The surface this binder covered in the model was mostly a short helical stretch near the N-terminus of the target, an HTH tetR-type domain-containing protein. There, small residues sat beside exposed aromatic rings, with an arginine from another helix and part of the proline-rich C-terminal tail close by. The binder was a 64-residue minibinder, and all the structures and binding effects described here come from computation rather than experiment.

Target sequence: MQERARATRRSLLDAAAHLFAQQGYAGTSVNDISARSGRTSGSVYFHYASKEGIALAVVRAGFATWPGLVARYGDRSMPPLDRLVALSYEVARALAEDPLTRAGARLWAERDTIGVPLPDPFPLWTTAVTRLLAQARSGGELAAHVRPAPAARTLVRAFFGFCTLTEALEGPGALPGRLSDWWQLTLPSLQDPPRPGRSSAWPGPADGGPHPLERTVPGPARPVSRPSPGAARATVSLPVGSPVPRRASESSRRS

Starting binder sequence: SKRLQEKTGNLKLVFDYLYEEYGDEYDKEELLDMVRENAREGLPELSKEEIDYAVEEIRKAVMN

In the starting model, the binder's first helix lay along that short stretch. Binder N10 and L13 rested against target Y45, with N10 also hydrogen bonding to it. V14 touched both target Y45 and F46, L18 touched F46, and Y17 covered target G42, S43 and F46. Binder E21 formed a salt bridge with target R4. From the second helix, N38 lay against target F46 and hydrogen bonded to its backbone. Binder Y22, E25, Y26, E30 and M34 met the tail around target P245 and R247.

A script chose the substitutions, and each mutant was built on and compared with the baseline, meaning the best design up to that point. The starting binder was the first baseline.

The first mutant, V14T+Y17E, made the modelled interaction much weaker, and the binder could no longer be placed reliably. Both residues had faced the target's aromatic rings. Threonine puts a hydroxyl where valine had a methyl, and glutamate trades a broad ring for a charge. Either could be costly on a largely nonpolar patch, but the pair could not be separated.

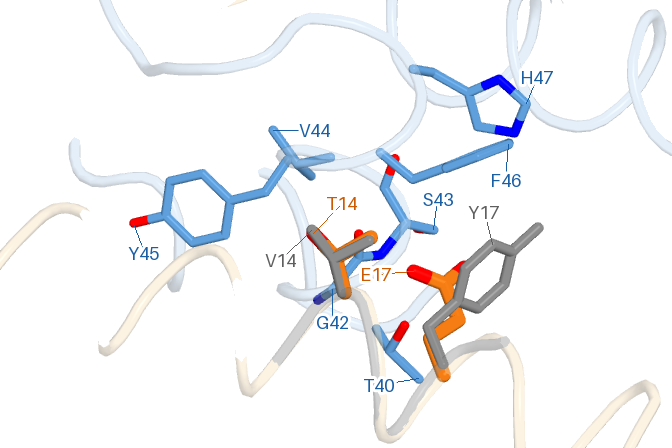
V14T+Y17E overlaid on the baseline pose near target G42, S43, Y45 and F46, with old side chains in gray, new ones in orange and target residues in blue. Dashes in these pictures mark polar contacts in a single prediction; the text follows the consensus of the predictions, so the two can differ.

With D16N, the modelled interaction weakened sharply and the binding position became uncertain. Binder D16, in the first helix, had made no consistent contact with the target, so the interface offered no explanation for this response to the loss of a charge.

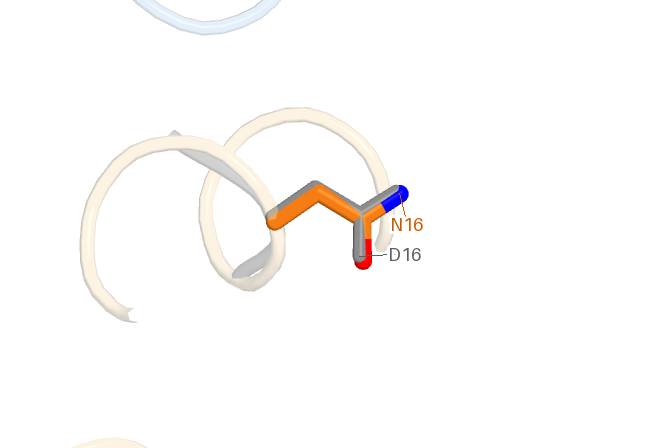
D16N on the binder, with no target residue near enough to be drawn.

V14I+Y26D left the modelled interaction about as strong as before, and the baseline was kept. Isoleucine touched target Y45 and F46 just as valine had, suggesting room for a slightly larger branched side chain. In the binder's loop, aspartate gave up the tyrosine's hydrogen bond to the target P245 backbone and its packing against P245 and R247, and the binder moved somewhat. Those tail contacts may have been dispensable, or the two effects may have cancelled.

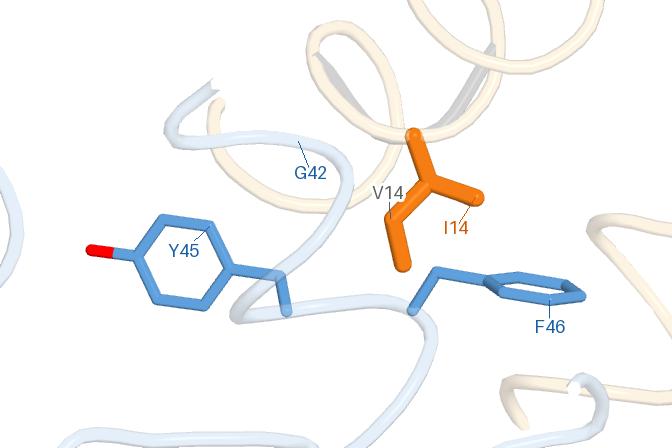
V14I beside target G42, Y45 and F46.

Next came K7S+E25R, which gave a far weaker modelled interaction and no dependable placement. Binder K7 had only grazed target S50, while E25 had a backbone hydrogen bond with target R247. An arginine near R247 could be repelled, and serine favors a helix less than lysine does, though neither explanation was tested alone.

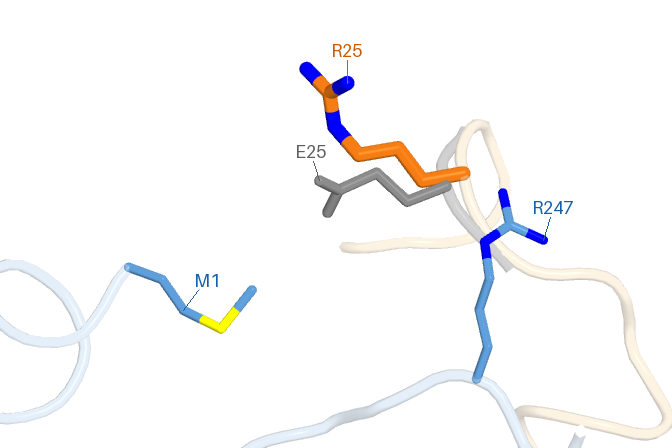
E25R near target M1 and R247.

The modelled interaction got weaker with E41P. Neither glutamate nor proline held a lasting target contact from this spot in the binder's second helix, yet the binder shifted and its Y22 came away from target P245. Proline cannot donate a backbone hydrogen bond, so it may have distorted the helix that carried N38.

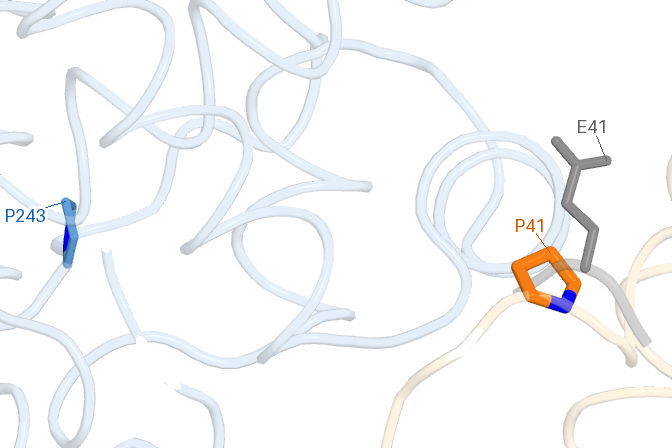
E41P near target P243.

E30V also weakened the modelled interaction. The glutamate, in the binder's second helix, had formed a salt bridge with target R247. Valine found no regular partner, and the binder adopted a different pose. Losing the charge pair is a plausible cause, as is valine's poorer fit to a helix.

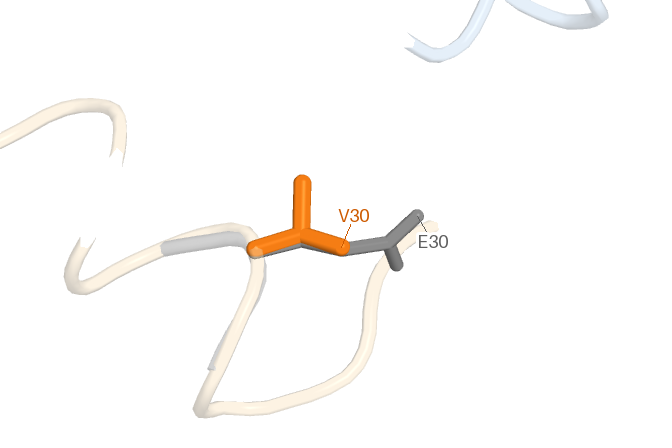
E30V on the binder, with no target residue within drawing range.

For V14L+E41G, the modelled interaction was much weaker, with no trustworthy arrangement of the two chains. Leucine is as hydrophobic as the isoleucine accepted earlier at binder position 14, but it branches farther from the backbone and might fit target Y45 and F46 less well. Glycine could equally have loosened the second helix.

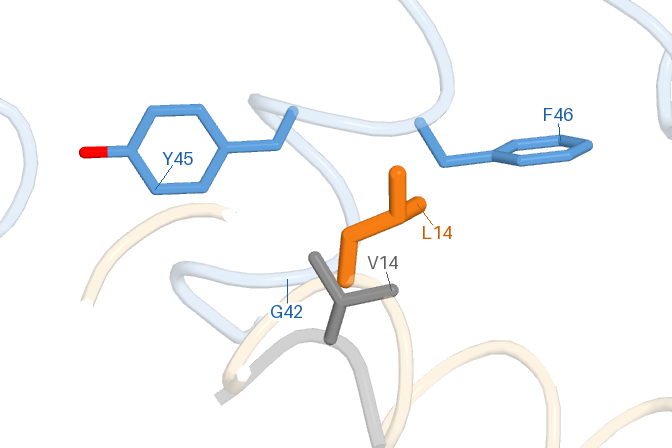
V14L beside target G42, Y45 and F46.

E37H made the modelled interaction stronger and became the new baseline, so later mutants all carried it. Neither the old nor the new side chain, in the binder's second helix, kept a persistent contact with the target. The binder shifted, and its Y22 and Y26 both stopped resting on target P245. These contacts did not explain the gain, although they suggested that packing on P245 was not essential.

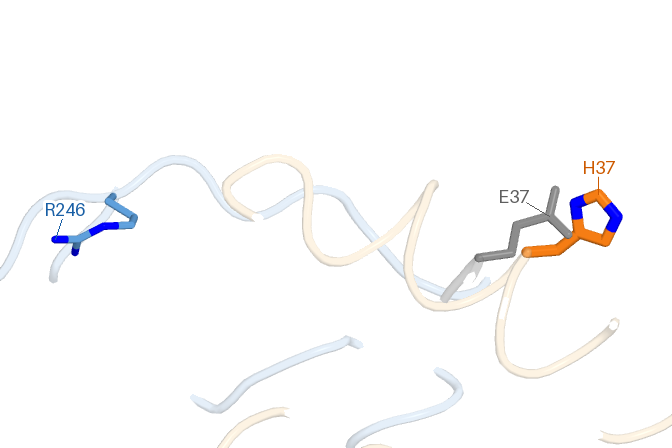
E37H near target R246.

Against this baseline, E41K+E45K made no appreciable difference to the modelled interaction and was not kept. Binder E41 had by now been brushing target P243, and lysine lost that touch as the pose adjusted. In the following loop, K45 just reached target G115, where E45 had no regular partner. Both sites seemed peripheral enough to accept a reversal of charge.

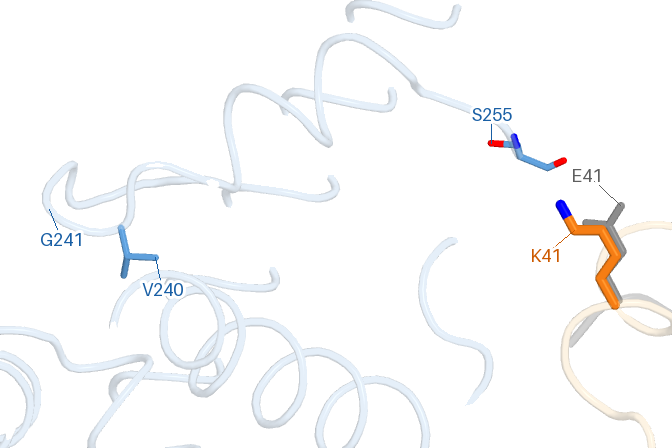
E41K near target V240, G241 and S255.

L13V+L18R weakened the modelled interaction greatly, leaving the binder's position unresolved. The two first-helix leucines had lain against target Y45 and F46, respectively. Valine has less reach, and arginine brings a charge to a nonpolar contact, so either could have spoiled the fit around the rings.

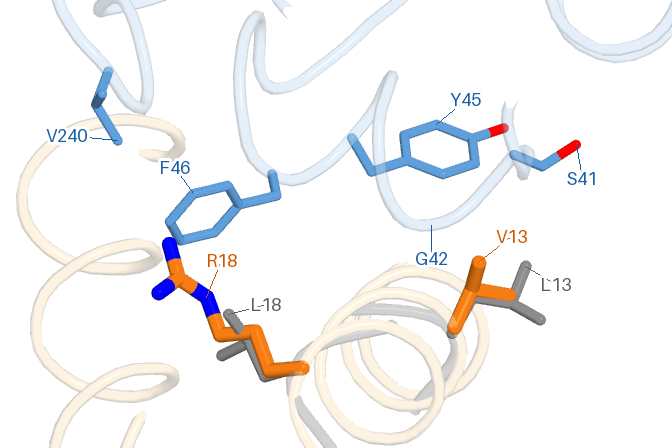
L13V+L18R near target S41, G42, Y45 and F46.

The modelled interaction also became far weaker with Y17N+E41D, and no convincing pose emerged. Asparagine is too small to cover target G42, S43 and F46 as the tyrosine had. Binder E41 had only skimmed target P243, which made Y17N the likelier cause, although aspartate might also have unsettled the second helix.

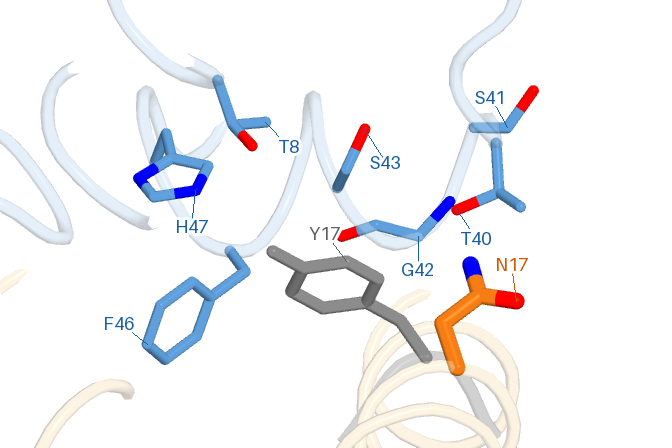
Y17N near target G42, S43, F46 and H47.

On its own, E41K left the modelled interaction essentially unchanged, and the baseline stood. The light touch on target P243 disappeared again and the binder moved a little. Since lysine was tolerated and proline was not, binder position 41 probably mattered more for helix shape than for charge.

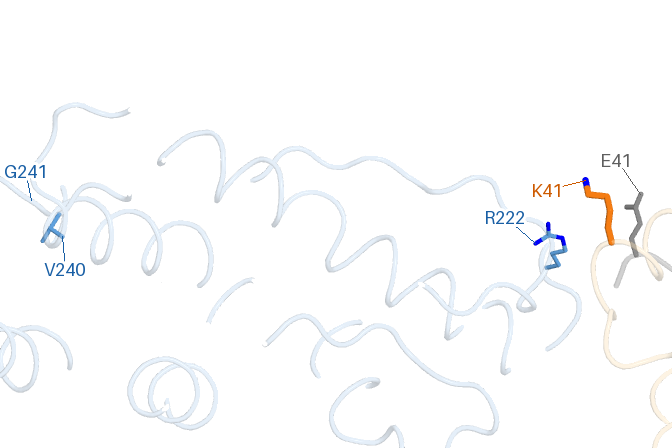
E41K near target R222, V240 and G241.

N38D produced a much weaker modelled interaction, and the binder had no well-defined place on the target. The asparagine had lain against target F46 and hydrogen bonded to its backbone. Aspartate is almost the same shape, but its charged side chain cannot donate a hydrogen bond. If the partner was the backbone carbonyl, the substitution would have turned an attraction into a repulsion.

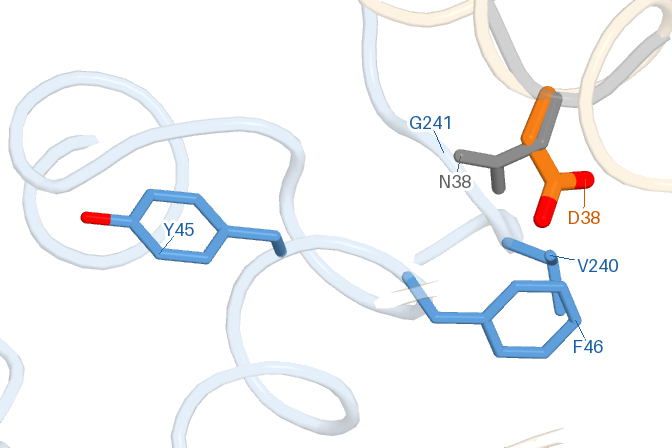
N38D near target Y45, F46, V240 and G241.

With Y17F, the modelled interaction got much weaker. The phenylalanine ring still covered target G42, S43 and F46, though the pose shifted. Only the hydroxyl had been removed, which suggested that it mattered, but the contacts compared here did not reveal why.

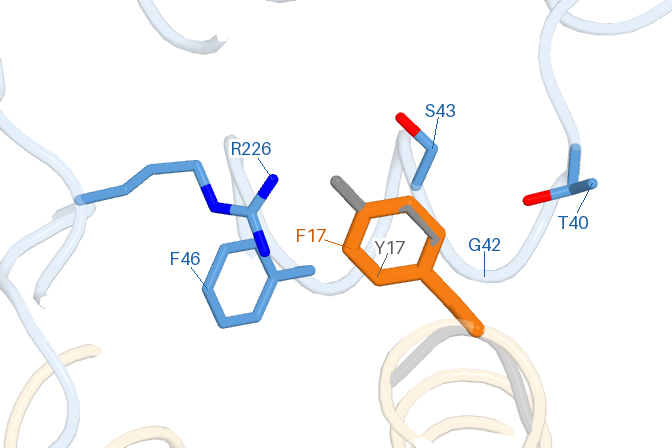
Y17F beside target T40, G42, S43 and F46.

N10E+G42Q strengthened the modelled interaction, and both substitutions joined the baseline. Binder position 10 leaned on target Y45 before and after. At binder position 42, in the second helix, glycine had scarcely reached target A49, whereas glutamine packed against it and hydrogen bonded to the backbone of target Y45 and F46. As the pose shifted, binder E21 also gained a backbone hydrogen bond with target R4. The glutamine's new bonds are an appealing explanation, but neither substitution was tried alone.

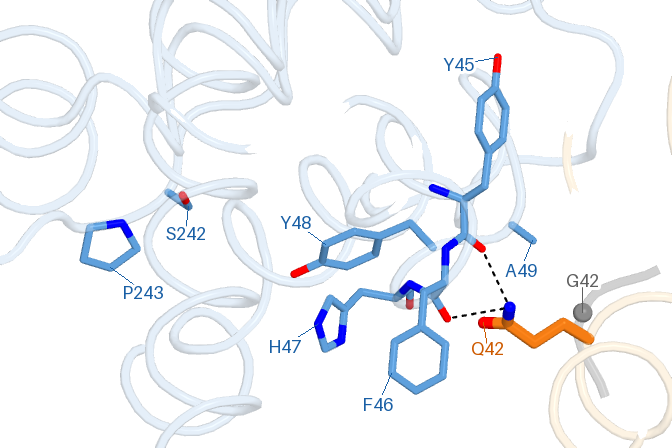
Binder G42Q beside target Y45, F46, H47, Y48 and A49.

Shortening the new glutamate with E10D made the modelled interaction weaker, so E10 stayed. Aspartate still touched target Y45, but binder Q42 lost its hydrogen bond to the Y45 backbone. The longer side chain may have helped hold Y45 and the binder in the alignment that this bond needed.

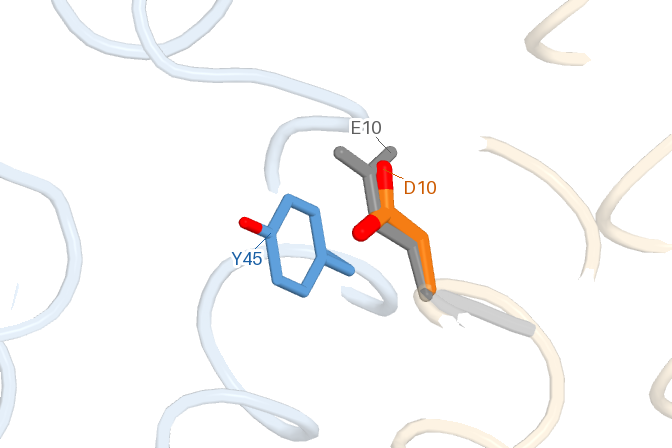
E10D beside target Y45.

The best design overall was N10E+E37H+G42Q, with a far stronger modelled interaction than the starting binder and a confidently predicted interface.

Final binder sequence: SKRLQEKTGELKLVFDYLYEEYGDEYDKEELLDMVRHNAREQLPELSKEEIDYAVEEIRKAVMN

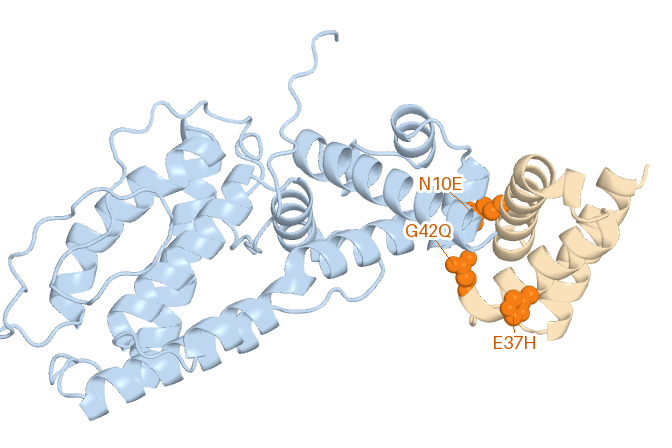
The final complex, with the target in pale blue, the binder in pale orange and the side chains that differ from the start as orange spheres.

In this model the binder no longer had steady contacts with the tail. Its Y22 and Y26 lay against target M1, and Y22 also touched R4 and hydrogen bonded to the M1 backbone. Binder Y17 had a hydrogen bond to target H47, a possible clue to the value of its hydroxyl.

For this target, the predictions favored a binder built around target Y45 and F46. That meant leucines at binder positions 13 and 18, valine or perhaps isoleucine at 14, and tyrosine, hydroxyl included, at 17. They favored neutral amides at 38 and 42 to meet the target backbone, and glutamate over aspartate at 10. E21 paired with target R4 in both the starting and final models, while H37 and D16 were preferred for reasons the contacts did not show. The changes to avoid were aspartate at 38, proline at 41, valine in place of E30 and, judging from the paired substitutions, charged or smaller side chains at the hydrophobic positions facing the two rings.